The target was a MoaD/ThiS family protein from Algoriphagus, and the sequence used may represent one domain of it. The binding site spanned a β-strand, the loop leading into it and one face of a neighbouring helix. The binder was a nanobody (VHH), with residues numbered sequentially along each chain rather than by an antibody scheme.

Target sequence: MPHTIHIKAFGMVAETIGSDSLEMENPGSSEALKQQLFKQFPGLKSMKFSLALDKKMIQSDTDISQGKEIALLPPFSGG

Starting nanobody: QVQLQESGGGLVQAGGSLRLSCAASEHIVNPKEAGWFRQAPGKEREFVAAITVEFSIRYYADSVKGRFTISRDNAKRTQYLQMSSLKPEDTAVYYCAASTEKINVFRLESYAYWGQGTQVTVSS

The predicted pose of the binder on its target:
């Protein structure tokens, strides 16, 4: 049974997506998630933003299969 | 000719559930985005939910998050809106929409195909 992961977006990232939240099938890794988001929202490819998995910043490709929420944070978000 | 056909609307008590269906004509070739909108009396048509055919990315209006679930059966060319924990504020005519192009799913003017609407009435 596939499970979903919530995406929360902030600032200019939310403006580019057109929403501060969306839901998708959890692809299992943060890199796969980024690539799917880039395909859906090409404007994100030119943006700098950070990811937080369940409120913890992640800096590299991370196993997100147990995660519930990814936050997409624009620069200077305190982390 | 009807290109999108909604069904499943009706009268339901607050706290209840309904499932809306929307069958798409085969004349809508290679759909990319599917959406649901609603219009309450005296209000403008507003976004409810959308799903992408690729990756099944789902979007919800804040007012329905956690209560409504959008899905699509691509083989049946049918999109669904499962509505749970219904409130009187959900009373509206619900419209399905579809696009054969990738669009801003929140903008009703971007969808090329629309159903005629189905009434959902939630009594207290």
């Amino acid at each position: 049974m596939p499970h979903t992961i919530h995406i929360k977006a902030f600032g200019m990232v939310a403006e580019t997506i057109g929403s501060d939240s969306l839901e998708m099938e959890n692809p299992g890794s943060s890199e796969a998630l980024k690539q799917q988001l880039f395909k859906q929202f090409p404007g994100l490819k030119s943006m700098k933003f950070s990811l937080a998995l369940d409120k913890k910043m992640i800096q590299s490709d991370t196993d997100i299969s147990q995660g519930k929420e990814i936050a997409l944070l624009p620069p200077f978000s305190g982390g | 000719q009807v290109q999108l056909q909604e069904s499943g609307g009706g009268l339901v008590q607050a706290g209840g559930s309904l499932r809306l269906s929307c069958a798409a004509s085969e004349h809508i070739v290679n759909p990319k985005e599917a959406g649901w909108f609603r219009q309450a009396p005296g209000k403008e048509r507003e976004f409810v939910a959308a799903i992408t055919v690729e990756f099944s990315i789902r979007y919800y209006a804040d007012s329905v998050k956690g209560r409504f679930t959008i899905s699509r059966d691509n083989a049946k060319r049918t999109q669904y809106l499962q509505m749970s924990s219904l409130k009187p504020e959900d009373t509206a005519v619900y419209y399905c929409a579809a696009s054969t192009e990738k669009i801003n799913v929140f903008r009703l003017e971007s969808y090329a195909y629309w159903g005629q609407g189905t009434q959902v009435t939630v009594s207290s």

All structures and outcomes described here are computed predictions, not laboratory measurements. Each candidate carried one mutation in the nanobody and was compared with the incumbent, the best design up to that point.

## Candidate 1: R58H

R58H, in CDR2, was predicted to bind worse than the starting design. The nanobody's Arg58 had formed a backbone-to-backbone hydrogen bond with Glu23 on the target strand, whereas the histidine variant could not be placed reliably on the target. Histidine retains the same backbone groups, so the loss of a long, positively charged side chain beside the glutamate may have mattered. The mutation was dropped.

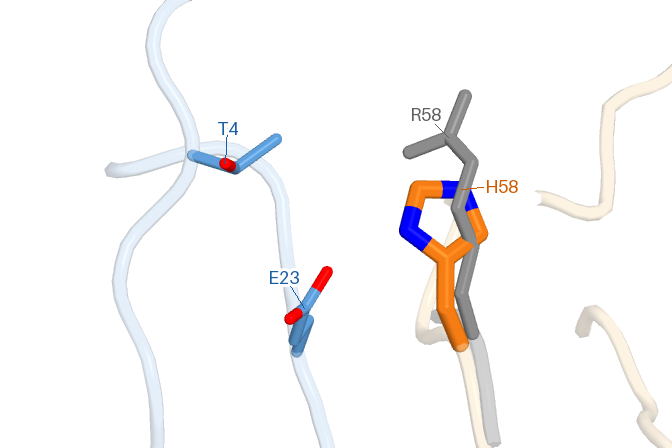
R58H beside target Thr4 and Glu23, with the old side chain in gray, the new one in orange and target residues in blue. Only one of the repeated predictions is pictured each time, with dashes for its possible hydrogen bonds; a bond that most other predictions lack is treated as absent in the text.

## Candidate 2: E33V

E33V, in CDR1, left the modelled interaction essentially unchanged. The nanobody's Glu33 had only grazed target Gln40, and valine made no persistent contact. There was apparently little to lose here, and the starting design remained the incumbent.

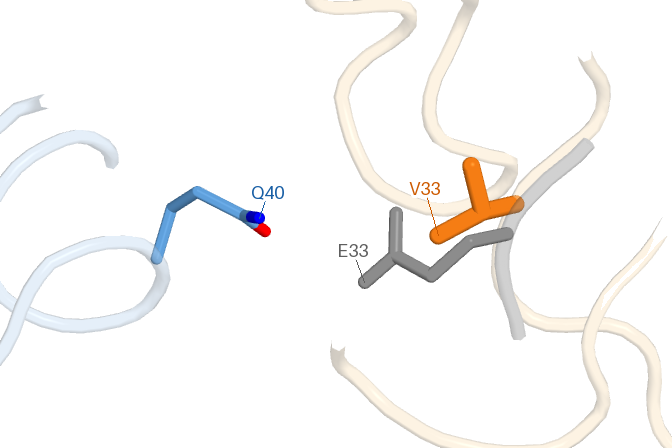
E33V near target Gln40.

## Candidate 3: K102T

The calculation was indifferent to K102T, in CDR3. The nanobody's Lys102 had donated a hydrogen bond to the backbone of target Lys39, and the shorter threonine had no lasting contact. That bond seemed to contribute little, perhaps because water can readily replace such a partner. Lysine was retained.

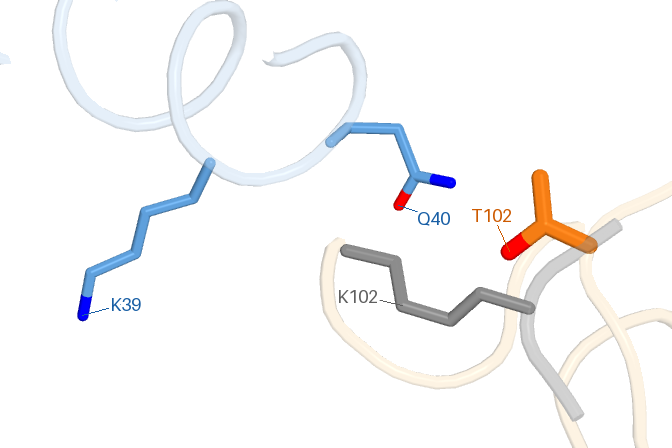
K102T near target Lys39 and Gln40.

## Candidate 4: E33H

E33H was expected neither to help nor to hurt. Histidine brushed target Gln40 as lightly as glutamate had, consistent with a peripheral role for this CDR1 position in the starting design. It was not adopted.

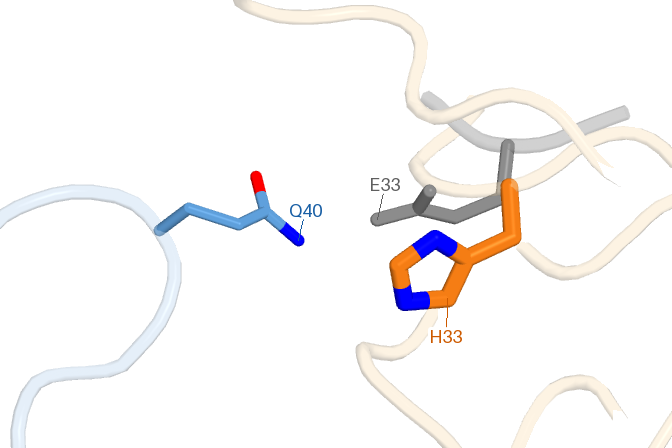
E33H near target Gln40.

## Candidate 5: Y59P

Y59P, in CDR2, was predicted to bind about as well as the incumbent. The nanobody's Tyr59 had rested against target Leu22 and Phe41, and proline kept only the Leu22 contact. Meanwhile, the nanobody's Ile57 gained contact with target Met24, which may have offset the smaller hydrophobic surface. The incumbent stood.

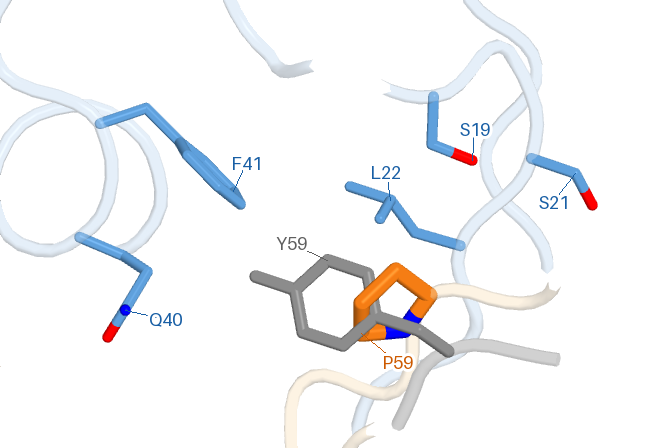
Y59P with target Ser19, Ser21, Leu22, Gln40 and Phe41.

## Candidate 6: K102F

With K102F, the modelled interaction was neither stronger nor weaker. The hydrogen bond to the backbone of target Lys39 gave way to aromatic packing against target Gln40 and Phe41. Lysine, threonine and phenylalanine thus performed alike at this CDR3 position despite different contacts, and lysine stayed.

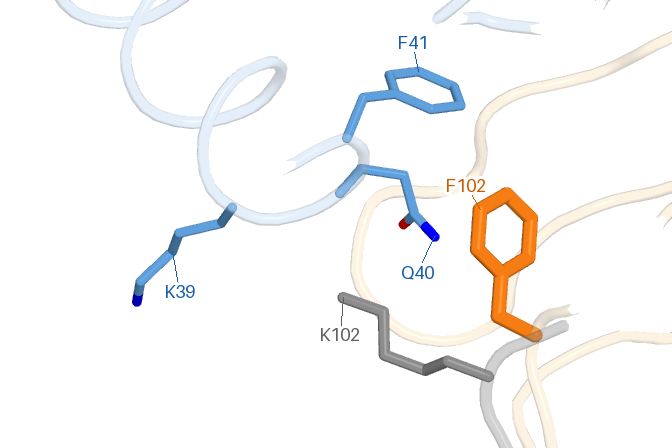
K102F with target Lys39, Gln40 and Phe41.

## Candidate 7: F106Q

F106Q, in CDR3, was predicted to bind far better. The nanobody's Phe106 had lain against Gly18 and Ser19 in the target loop, and glutamine instead formed a hydrogen bond to the Gly18 backbone. A glycine-serine stretch offers exposed polar groups and little hydrophobic surface, so a flexible amide was plausibly the better match.

The effects also reached other loops: the nanobody's Glu33 now hydrogen-bonded to target Gln40, and its Ile57 met target Met24. This suggested that the whole binder had settled more closely. The candidate became the incumbent.

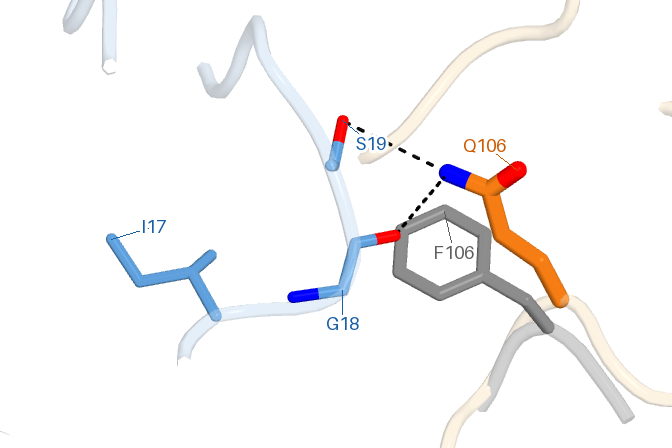
F106Q with target Ile17, Gly18 and Ser19.

## Candidate 8: E54I

E54I, in CDR2, made the modelled interaction much weaker. In the incumbent, the nanobody's Glu54 lay along target Lys39 and formed a salt bridge with it. Isoleucine, which cannot pair with a charge, held no stable contact, and the nanobody's Ile57 also lost target Met24. The salt bridge probably helped hold this end of CDR2 against the helix, and glutamate was kept.

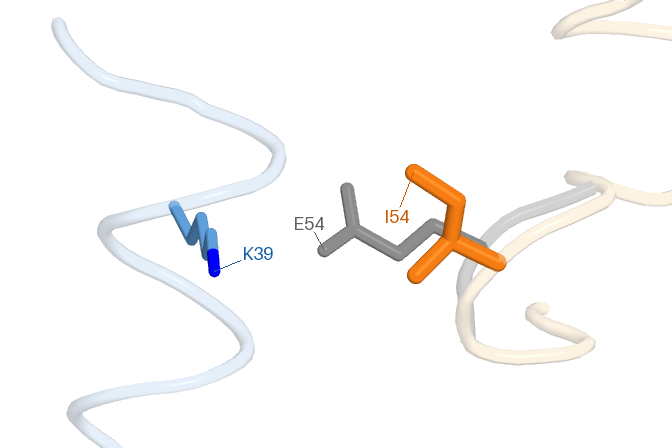
E54I near target Lys39.

## Candidate 9: Y59P

Y59P, now made alongside F106Q, was strongly disfavored by the calculation. The nanobody's Tyr59 had been packed against target Ser19 and Leu22, and with proline no dependable binding arrangement emerged. Proline removes the aromatic ring and restricts the backbone, which the adjusted interface may have accommodated less easily, although the contacts did not establish this. A mutation that had been neutral in one background was therefore rejected in another.

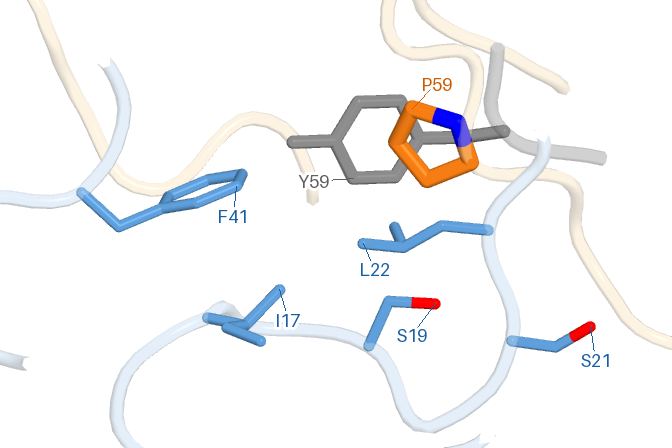
Y59P with target Ile17, Ser19, Ser21, Leu22 and Phe41.

## Candidate 10: T52K

T52K, in CDR2, was expected to hurt binding. The nanobody's Thr52 had sat against target Gln40, while the longer lysine reached target Phe41. Around Gln40, the nanobody's Glu54 gained a hydrogen bond and its Phe55 gained packing, but its Glu33 lost a hydrogen bond. A long, charged side chain seemed to disturb a spot that suited a compact one, so threonine remained.

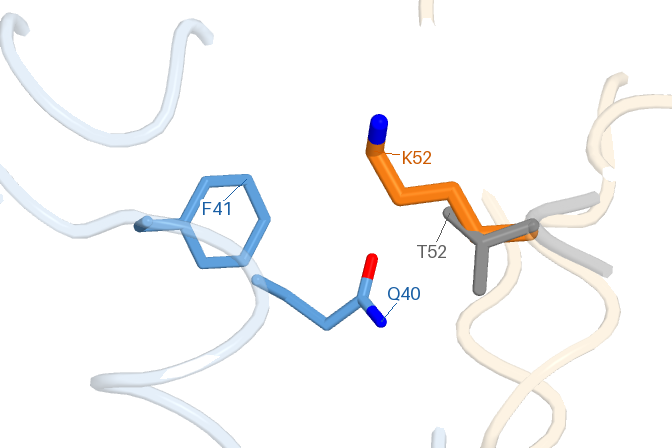
T52K with target Gln40 and Phe41.

## Candidate 11: F55Y

The modelled interaction got weaker with F55Y, in CDR2. Both rings packed against Gln36 and Lys39 on the target helix, so the contacts did not explain the difference. The added hydroxyl may have lost some contact with water without finding a new partner. The mutation was not carried forward.

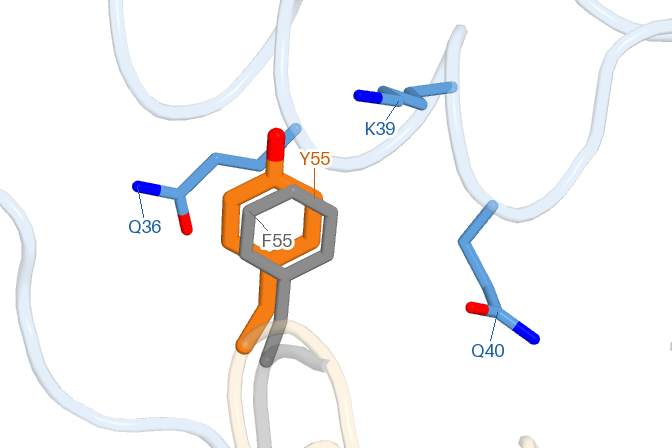
F55Y with target Gln36, Lys39 and Gln40.

## Candidate 12: R58Y

R58Y was predicted to bind far worse. Tyrosine preserved the backbone hydrogen bond to target Glu23 and added packing against target Thr4 and Glu23. Other new contacts joined nanobody Phe55 to target Gln40, nanobody Ser56 to target Glu25, and nanobody Lys65 to target Ser21.

However, the nanobody's Glu54 lost both its packing and its salt bridge with target Lys39, and its Glu33 lost the hydrogen bond to target Gln40. The uncharged ring may have shifted CDR2 at the expense of these more valuable helix contacts. Arginine was retained.

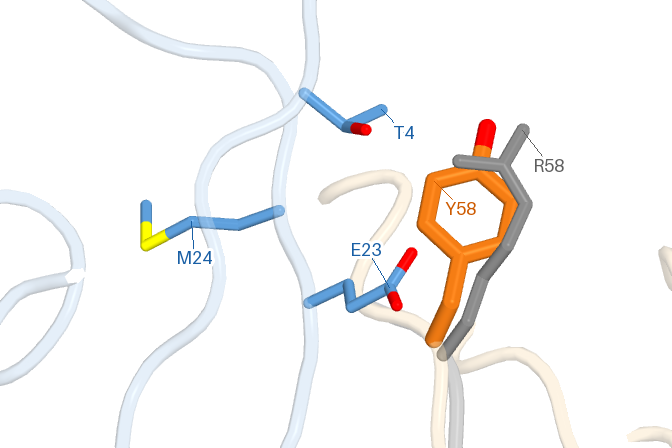
R58Y with target Thr4, Glu23 and Met24.

## Candidate 13: R58K

R58K made no appreciable difference to predicted binding. Lysine maintained the backbone hydrogen bond with target Glu23. Together with the histidine and tyrosine results, this suggested that the position suited a flexible, positively charged side chain next to that acidic residue. The incumbent kept its arginine.

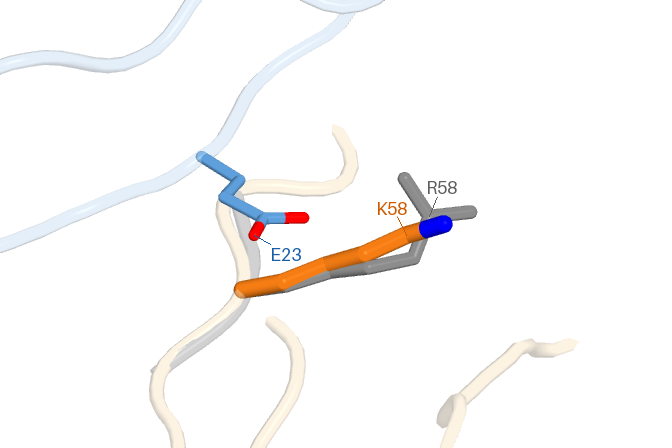
R58K beside target Glu23.

## Candidate 14: I57F

I57F, in CDR2, strengthened the modelled interaction. The nanobody's Ile57 had contacted target Leu22, Met24 and Gln40. Phenylalanine kept these and extended to target Gln36, Leu37 and Phe41, apparently filling more of the largely hydrophobic groove between strand and helix. The nanobody's framework Lys65 also gained a hydrogen bond to target Ser21. This candidate, carrying F106Q + I57F, became the incumbent.

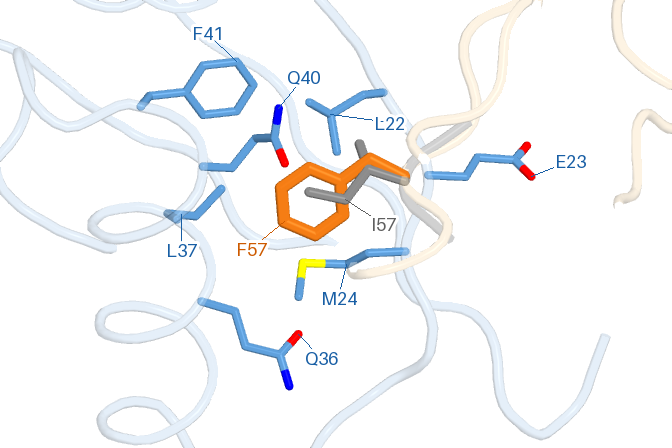
I57F with target Leu22, Glu23, Met24, Gln36, Leu37, Gln40 and Phe41.

## Candidate 15: Y59F

The calculation favored Y59F. Phenylalanine retained the tyrosine's packing against target Ser19 and Leu22 and also engaged target Phe41. Removing the hydroxyl probably let the ring sit more comfortably on this hydrophobic patch. The nanobody's Asn104 came into contact with target Gly18, and the predicted gain came despite its Lys65 approaching the like-charged target Lys8. Y59F was added to the incumbent.

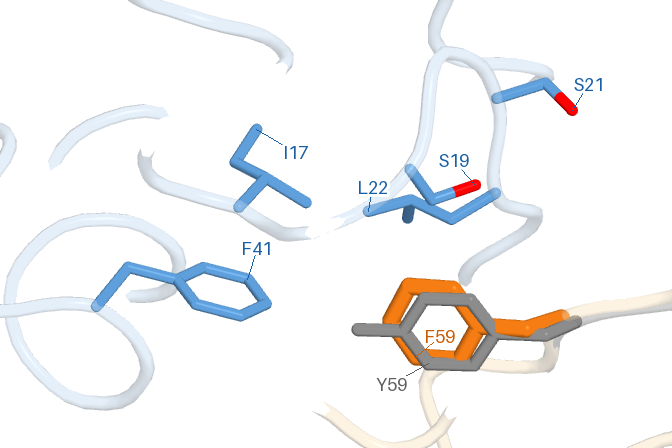
Y59F with target Ile17, Ser19, Ser21, Leu22 and Phe41.

## Candidate 16: L108R

L108R, in CDR3, had little effect on the modelled interaction. Neither leucine nor arginine made sustained contact with the target. The nanobody's Lys65 was no longer close to target Lys8, but relieving that potential repulsion brought no evident benefit. The incumbent was unchanged.

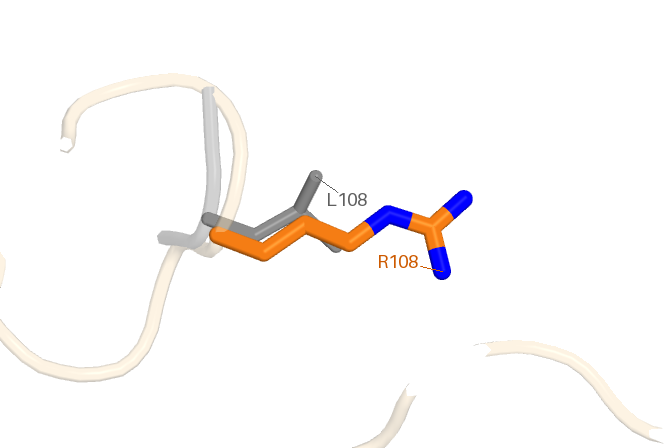
L108R, with no target residue near enough to be drawn.

## Candidate 17: Q106Y

Q106Y was predicted to bind worse. By this stage the nanobody's Gln106 was hydrogen-bonded to target Ser19. Tyrosine also bonded to Ser19 and packed against it, but the nanobody's Asn104 lost contact with target Gly18, and its Lys65 moved away from target Lys8. As with the original phenylalanine, a bulky ring seemed to fit this loop less well than glutamine, even when it could hydrogen-bond. Glutamine was kept.

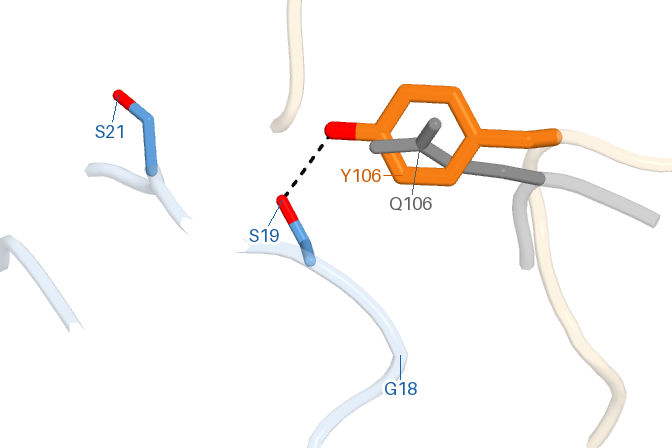
Q106Y with target Gly18, Ser19 and Ser21.

## The resulting design

The best design was candidate 15, carrying I57F + Y59F + F106Q. It was predicted to bind far better than the starting nanobody, and its interface was modelled with confidence.

Final nanobody: QVQLQESGGGLVQAGGSLRLSCAASEHIVNPKEAGWFRQAPGKEREFVAAITVEFSFRFYADSVKGRFTISRDNAKRTQYLQMSSLKPEDTAVYYCAASTEKINVQRLESYAYWGQGTQVTVSS

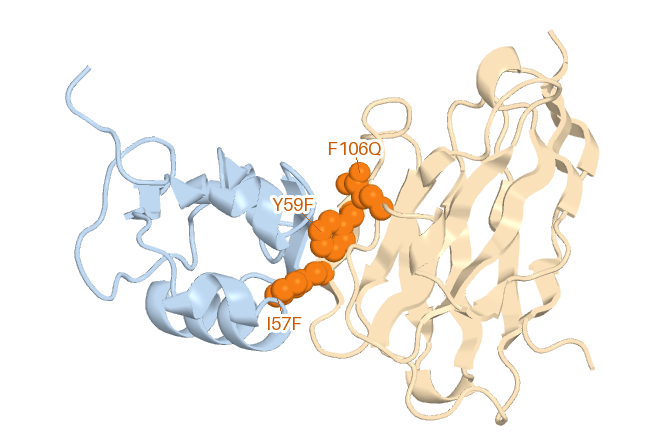
The whole final complex, with the target in pale blue, the nanobody in pale orange and the side chains that differ from the start as orange spheres.

## What the target wants

The predictions favored an interface built mainly on CDR2. At its centre, phenylalanines at nanobody positions 57 and 59 covered the hydrophobic surface around target Leu22 and Phe41, with the former also reaching target Met24 and Leu37. Along the target strand, nanobody position 58 called for arginine or lysine. In the final model, arginine made both a backbone hydrogen bond and a salt bridge with target Glu23.

At the target helix, the calculation preferred the nanobody's compact Thr52 against Gln40, its acidic Glu54 paired with Lys39, and its Phe55 against Gln36 and Lys39. At the target's Gly18–Ser19 loop, the largest predicted gain came from a polar, flexible glutamine at nanobody position 106. Nanobody positions 33, 102 and 108 tolerated the substitutions tried, although position 33 was varied only before its hydrogen bond to target Gln40 appeared.

In the nanobody, the predictions argued against aromatic rings at 58 and 106, lysine at 52, loss of the acid at 54, ring hydroxyls at 55 and 59, and proline at 59 once Gln106 was present. Added contacts alone did not ensure better predicted binding, particularly when existing ones were displaced.